The target is a lytic transglycosylase domain-containing protein from Bilophila wadsworthia.

Target sequence: MDAAAQYNLPLAAMVGILATEGGKTGEALSNTNGTWDMGPFQINTCHVNELLQAGMAPEVILQDGCANAYAAAFILRKEYERTRNIWDAVGAYHSRTPHFRDAYLGRVRKHLIKLSHTGLAGLLPQNSSPRGAGR

Starting minibinder sequence: MFKEYKFLKLSKEEKEFFAYLLGLFIDEVSKLDTNDGDDNVLAKAKVLEELAKDPKKKKYVKLFAKDVEQFI

Predicted complex (target, then binder):
Amino acid sequence: MDAAAQYNLPLAAMVGILATEGGKTGEALSNTNGTWDMGPFQINTCHVNELLQAGMAPEVILQDGCANAYAAAFILRKEYERTRNIWDAVGAYHSRTPHFRDAYLGRVRKHLIKLSHTGLAGLLPQNSSPRGAGR
Amino acid sequence: MFKEYKFLKLSKEEKEFFAYLLGLFIDEVSKLDTNDGDDNVLAKAKVLEELAKDPKKKKYVKLFAKDVEQFI
Repeated sequence: MDAAAQYNLPLAAMVGILATEGGKTGEALSNTNGTWDMGPFQINTCHVNELLQAGMAPEVILQDGCANAYAAAFILRKEYERTRNIWDAVGAYHSRTPHFRDAYLGRVRKHLIKLSHTGLAGLLPQNSSPRGAGR
Repeated sequence: MFKEYKFLKLSKEEKEFFAYLLGLFIDEVSKLDTNDGDDNVLAKAKVLEELAKDPKKKKYVKLFAKDVEQFI
């Protein structure tokens, strides 16, 4: 099951949100308003009714990383359909309030920038035939 | 000042690899005892480096890199 591909969402957005939320499969953190944030993507229980209607049970979202990612993609897709702007949608995953929305997007982008410099730049091929010596 | 984002058109195989990659990232993040940020980046970088050792998988890692570059 491929949450990002099924909802036609950028994998980079999903990975950036994952890095920013940093939750753990099987763990939920309580909020003061009586809701909980579940698993790696910190899915809030306020979404439970919509998620159930889409076929995603909260106990599975909590215990299965793939189901958790699917729920995150569902939420992000809904924000993208509302805003028609992927940047606003990523921020709105956290908060629709502009100040908090924009701050969250900044954190997501910072994680992706670091990943680009550490993990992806080192993956550019050195095995292409270099001209001359320089190996 | 946001860059225009162009959604990737992915083959069935590319979609399957991206799902697999996301699952590997989730597993690595779930193992961390740490705060966010640099530890999360290093875990994902390790996953990408291991996958790129296989030339067949490396092409999919490069495709993910192009998506990340659009996003930043």

All structures and changes in binding described here are computed predictions, and none has been measured.

We begin with p.Asn40Tyr/p.Ala65Trp/p.Gln70Asn. In the starting binder, Asn40 in helix 2 has no regular partner, while in helix 3 Ala65 rests on target Leu120 and Gln70 grazes target Trp87. Predicted affinity is essentially unchanged, so the starting design remains the baseline. The new Trp65 spreads across target Leu115, Ser116, Gly119 and Leu120, while Tyr40 and Asn70 make only glancing contacts. The binder's Phe2 and Lys3 lose their hold on target Trp87, which may cancel any benefit from the larger ring.

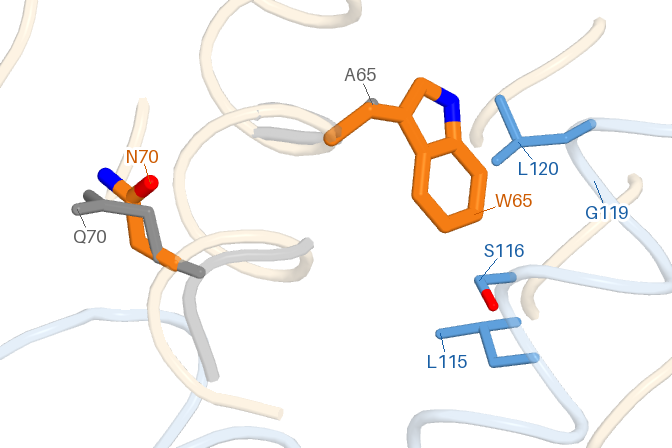
The p.Ala65Trp and p.Gln70Asn mutations beside target Leu115, Ser116, Gly119 and Leu120, with old side chains in gray, new ones in orange and target residues in blue. In every panel, a dashed line is a polar contact in that particular model; the description keeps to bonds found in a majority of the models.

The mutation p.Leu42Asp changes a helix 2 residue that has no consistent contact with the target. It makes no real difference to predicted affinity and is not kept. Asp42 finds no partner either, which probably explains why a hydrophobic side chain can give way to a charged one here.

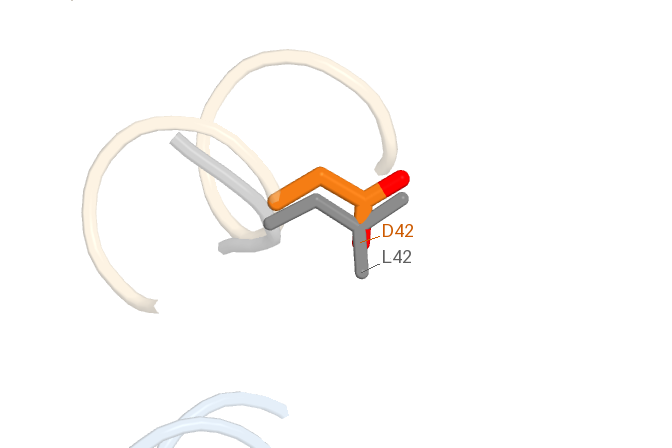
The p.Leu42Asp site, with no target residue near enough to be drawn.

Next comes p.Phe25Lys/p.Val61Ile/p.Lys62Arg. The binder's Phe25, in helix 1, lies against target Val15, and in helix 3 Val61 contacts target Leu123 while Lys62 just reaches it. The result is a large predicted loss, and the model cannot place this binder reliably. Putting a charge where an aromatic ring met a hydrophobic surface is the obvious suspect, since the other two mutations are conservative, but their effects cannot be separated.

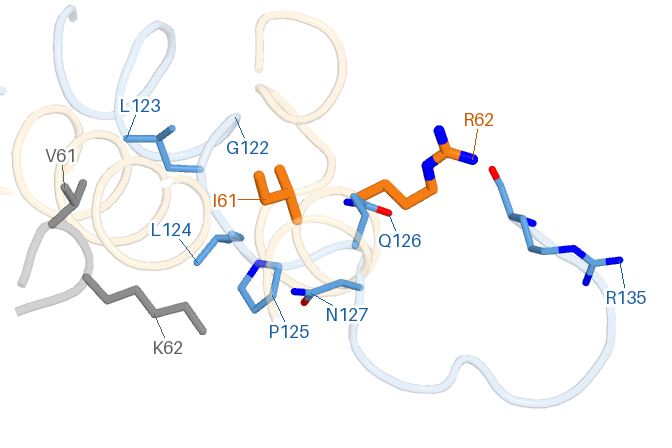
The p.Val61Ile and p.Lys62Arg mutations laid onto the baseline pose, near target Leu123, Leu124 and Pro125.

In p.Leu22Met/p.Ile26Ser/p.Phe71Leu, three hydrophobic binder residues change. In helix 1, Leu22 touches target Leu11, and Ile26 nestles among target Leu18, Pro40, Phe41 and Gly65. Phe71, in helix 3, meets target Ala12, Ala13, Trp87 and Leu112. Predicted affinity decreases. The binder shifts, with Met22 now against target Val15 and Phe41, and Leu71 keeping the old ring's partners and adding target Ile86. Ser26 hardly reaches the target, so a poorly filled hydrophobic site is a plausible cause, though the other mutations may contribute.

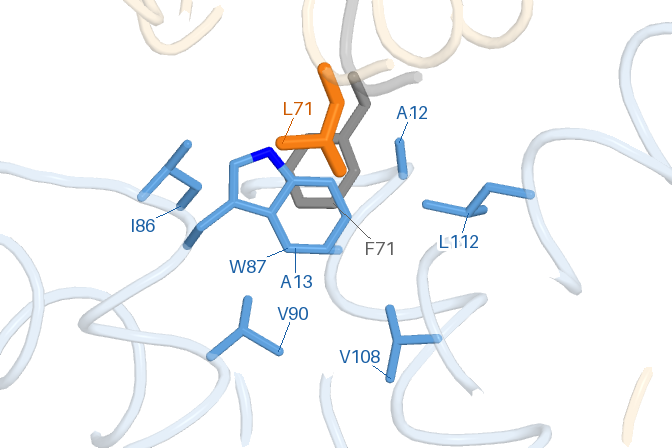
The p.Phe71Leu mutation among target Ala12, Ala13, Ile86, Trp87 and Leu112.

The single mutation p.Phe71Trp enlarges that same helix 3 ring, which sits between target Ala12, Ala13, Trp87 and Leu112. This brings a predicted gain, and the candidate becomes the baseline. Trp71 retains those neighbors, extends to target Pro10, Ile86, Val90 and Leu105, and forms a backbone hydrogen bond with target Arg109. The pocket appears roomy enough for an indole, which can bury more nonpolar surface.

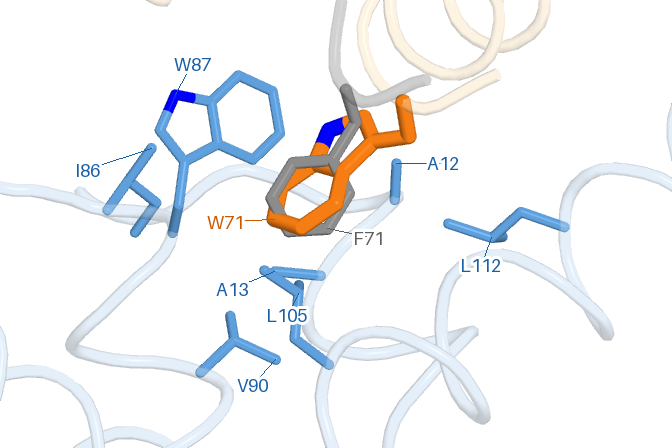
The p.Phe71Trp mutation surrounded by target Ala12, Ala13, Ile86, Trp87, Val90, Leu105 and Leu112.

The candidate p.Lys15Pro/p.Leu32Asn/p.Ala65Ser alters three separate parts of the binder. Lys15 in helix 1 brushes target Tyr7, Leu32 in the following loop makes a backbone hydrogen bond to target Lys24, and Ala65 rests on target Leu120. Predicted affinity decreases sharply, and no dependable pose emerges. Proline may disrupt helix 1, and serine brings a hydroxyl to a hydrophobic patch, but no single mutation can be blamed.

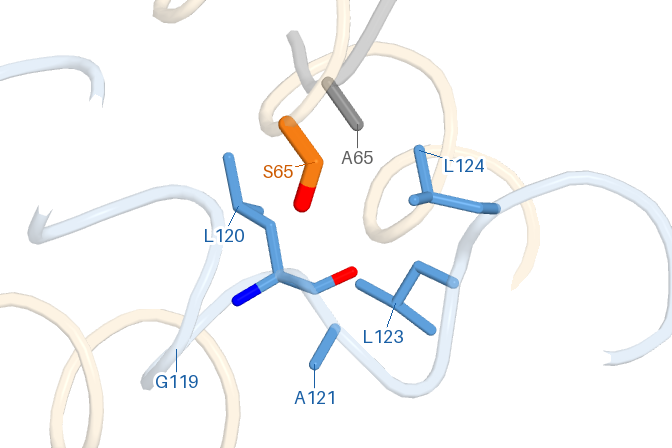
The p.Ala65Ser mutation laid onto the baseline pose, near target Gly119, Leu120, Leu123 and Leu124.

With p.Gly23Asn, a side chain appears at a helix 1 position that has had no persistent target contact. Predicted affinity increases, and Asn23 joins Trp71 in the baseline. The asparagine lies against target Cys66. That added contact may help, and replacing a flexible glycine may also steady the helix next to the binder's Leu22 and Ile26.

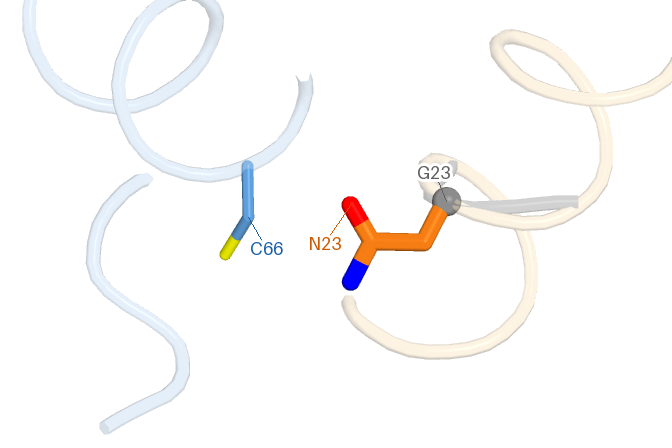
The p.Gly23Asn mutation next to target Cys66.

Back in helix 3, p.Phe64Trp enlarges a ring enclosed by target Leu11, Ala12, Val15, Leu115 and Leu120. The model predicts a large loss of affinity. Trp64 has the same partners, but elsewhere the binder's Leu21, Val41 and Lys44 lose their packing against target Leu11, His111 and Val15, respectively. Phenylalanine seems to fill this site already, so the extra bulk may push neighboring helices out of position.

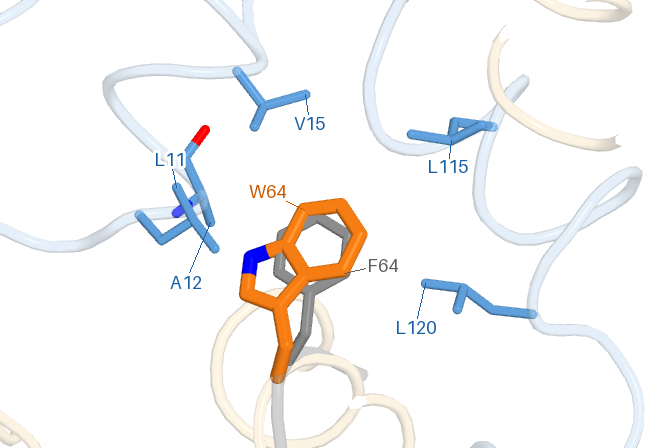
The p.Phe64Trp mutation amid target Leu11, Ala12, Val15, Leu115 and Leu120.

The mutation p.Phe18Tyr adds a hydroxyl to a helix 1 ring that leans on target Leu11. A predicted loss follows. Tyr18 still touches that leucine, but the binder's Leu21, Val41 and Lys44 again lose packing contacts. The hydroxyl gains no hydrogen bond to the target and may be awkward to accommodate in these nonpolar surroundings.

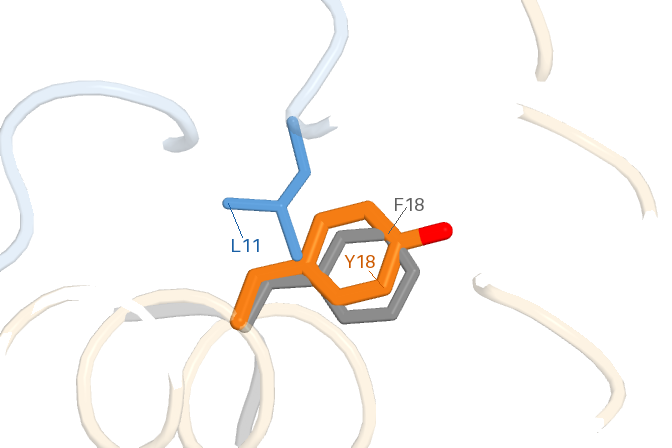
The p.Phe18Tyr mutation beside target Leu11.

The next candidate is p.Phe25Trp/p.Asp67Glu/p.Val68Ala. The binder's Phe25 contacts target Val15. In helix 3, Asp67 hydrogen-bonds to the backbone of target Leu11 and Ala12, and Val68 sits against target Leu112 and Leu120. Together the mutations decrease predicted affinity. Trp25 additionally reaches target Leu11 and Leu115, and Glu67 preserves the hydrogen bonds, but Ala68 loses target Leu112 and only skims Leu120. The gap left by valine could be responsible, as could crowding by the tryptophan, since helix 2 also gives up contacts with target His111 and Leu115.

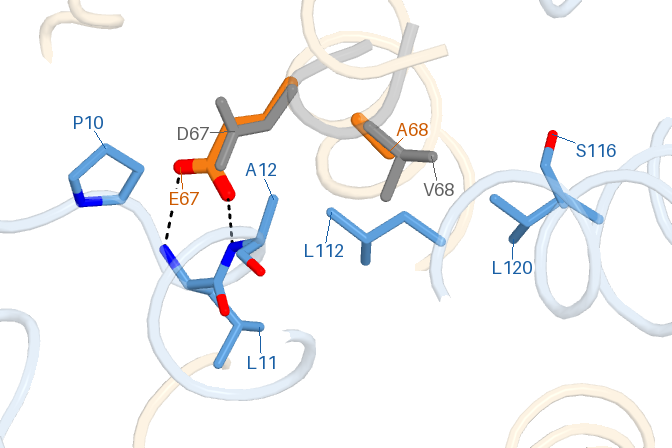
The p.Asp67Glu and p.Val68Ala mutations near target Pro10, Leu11, Ala12, Leu112 and Leu120.

With p.Trp71Met, a flexible chain replaces the binder's indole in the pocket lined by target Pro10, Ala12, Ala13, Ile86, Trp87, Val90, Leu105 and Leu112. Predicted affinity decreases, so Trp71 stays. Met71 no longer packs against target Pro10, Ile86, Val90 or Leu105. It is hydrophobic, but probably lacks the broad, rigid face with which an aromatic ring fills this space.

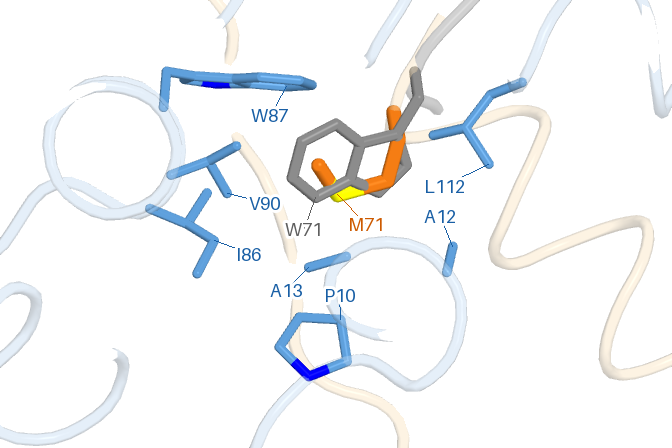
The p.Trp71Met mutation among target Pro10, Ala12, Ala13, Ile86, Trp87, Val90 and Leu112.

In the binder's N-terminal loop, p.Tyr5Phe removes the hydroxyl from a ring lying on target Pro10, Ile86 and Trp87. Predicted affinity holds about level, and the baseline keeps its tyrosine. Phe5 makes the same contacts, suggesting that the ring does the work and the hydroxyl is dispensable.

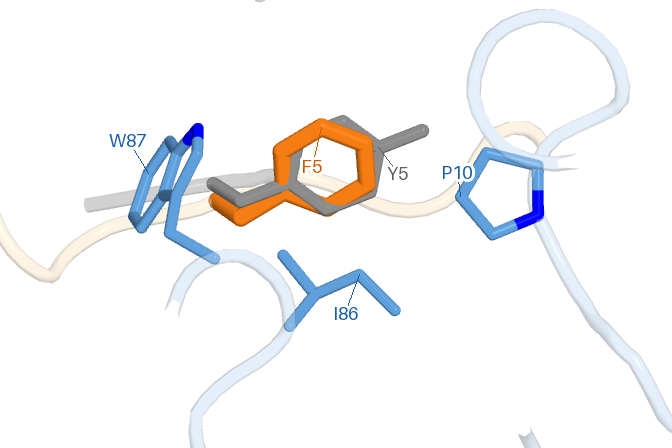
The p.Tyr5Phe mutation against target Pro10, Ile86 and Trp87.

The mutation p.Lys15Leu concerns a helix 1 lysine that, in the current baseline, only just touches target Ala5. The outcome is a predicted loss. Leu15 packs more closely against that alanine, so the contacts do not explain the result. Lysine may simply suit a partly exposed position better, especially with the acidic target Asp2 nearby.

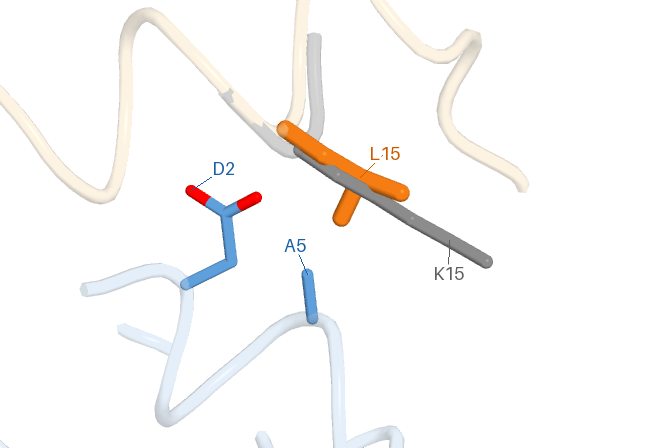
The p.Lys15Leu mutation near target Asp2 and Ala5.

Another lysine changes in p.Lys62Phe, this one in helix 3, where it now lies along target Leu123. There is neither a clear predicted gain nor a clear loss, and the baseline stands. Phe62 touches the same leucine and nothing new. The aliphatic part of lysine may already supply what this peripheral contact needs.

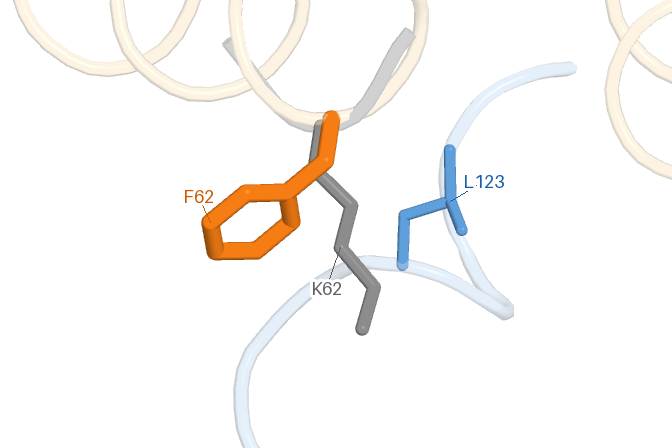
The p.Lys62Phe mutation beside target Leu123.

The candidate p.Phe64Met revisits the binder ring held between target Leu11, Ala12, Val15, Leu115 and Leu120. Here predicted affinity decreases. Met64 keeps target Leu11 and Val15 but loses Ala12, Leu115 and Leu120, so it no longer bridges the two target helices. Taken with the tryptophan result, this suggests a site closely matched to the size and shape of phenylalanine.

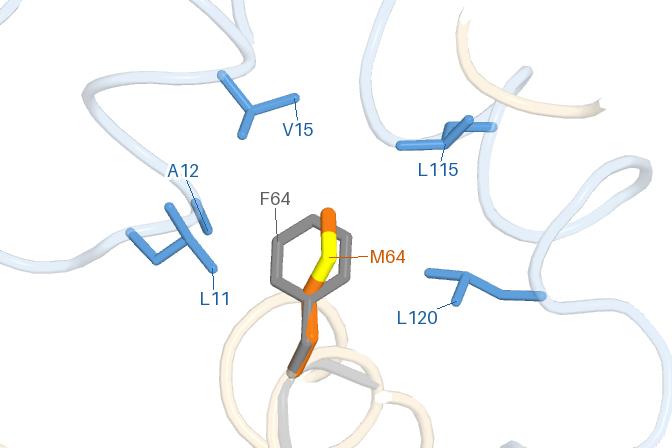
The p.Phe64Met mutation with target Leu11, Ala12, Val15, Leu115 and Leu120.

In p.Tyr5Phe/p.Lys44Ile/p.Trp71Phe, the binder's Tyr5 again loses its hydroxyl beside target Pro10, Ile86 and Trp87, and Trp71 returns to phenylalanine in the adjoining pocket. Lys44, in helix 2, lies against target Val15 and His111, hydrogen-bonding to the histidine and to the valine's backbone. The combination gives a large predicted gain and becomes the baseline.

Ile44 trades those hydrogen bonds for nonpolar packing against target Val15 and Leu115. Phe5 keeps its partners, and Phe71 retains most of the indole's reach while making a backbone hydrogen bond to target Trp87. The binder's Ser30 and Thr34 also gain hydrogen bonds to target Thr25 and Lys24, respectively. Because p.Tyr5Phe was neutral alone and tryptophan earlier outperformed phenylalanine at position 71, Ile44 is the likeliest contributor, sparing the cost of partly burying a charge. It is never tested alone, however, and the mutations may act together.

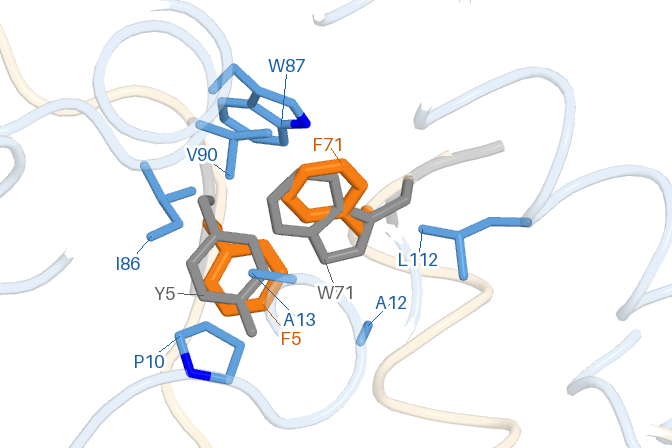
The p.Trp71Phe and p.Tyr5Phe mutations near target Pro10, Ala12, Ala13, Ile86, Trp87, Val90 and Leu112.

This candidate is the best overall, with a confidently modelled interface and a large predicted gain over the start. Since position 71 has reverted, its net changes are p.Tyr5Phe/p.Gly23Asn/p.Lys44Ile.

Final minibinder sequence: MFKEFKFLKLSKEEKEFFAYLLNLFIDEVSKLDTNDGDDNVLAIAKVLEELAKDPKKKKYVKLFAKDVEQFI

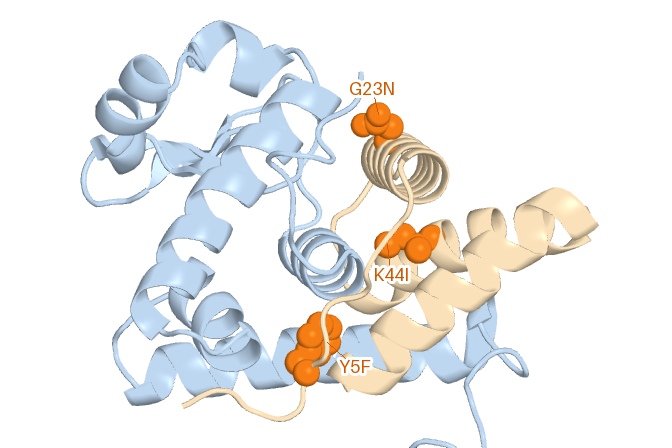
The final complex, with the target in pale blue, the binder in pale orange and side chains that differ from the start as orange spheres.

The predictions favor a binder that covers the target's hydrophobic surface with closely fitted side chains. Around target Leu11, Val15, Leu115 and Leu120, that means phenylalanine at binder positions 18 and 64 and probably an aliphatic residue such as isoleucine at 44. The pocket beside target Trp87 prefers an aromatic ring at binder position 71: tryptophan wins as a single mutation, while phenylalanine serves in the best combination. Either phenylalanine or tyrosine suits binder position 5, and asparagine is preferred to glycine at 23.

The binder's Phe25, Ile26 and Val68 also look worth preserving, although the evidence comes only from combined mutations. An acidic residue at binder position 67 holds the backbone of target Leu11 and Ala12, and the binder's Ser30, Leu32 and Thr34 secure the loop at target Lys24 and Thr25. Binder positions 42 and 62 tolerate the changes tried.

The predictions argue against tryptophan at binder position 64, methionine at 64 or 71, a hydroxyl on Phe18, and replacing Lys15 with leucine. Extra hydrophobic bulk appears useful only where the target has room for it.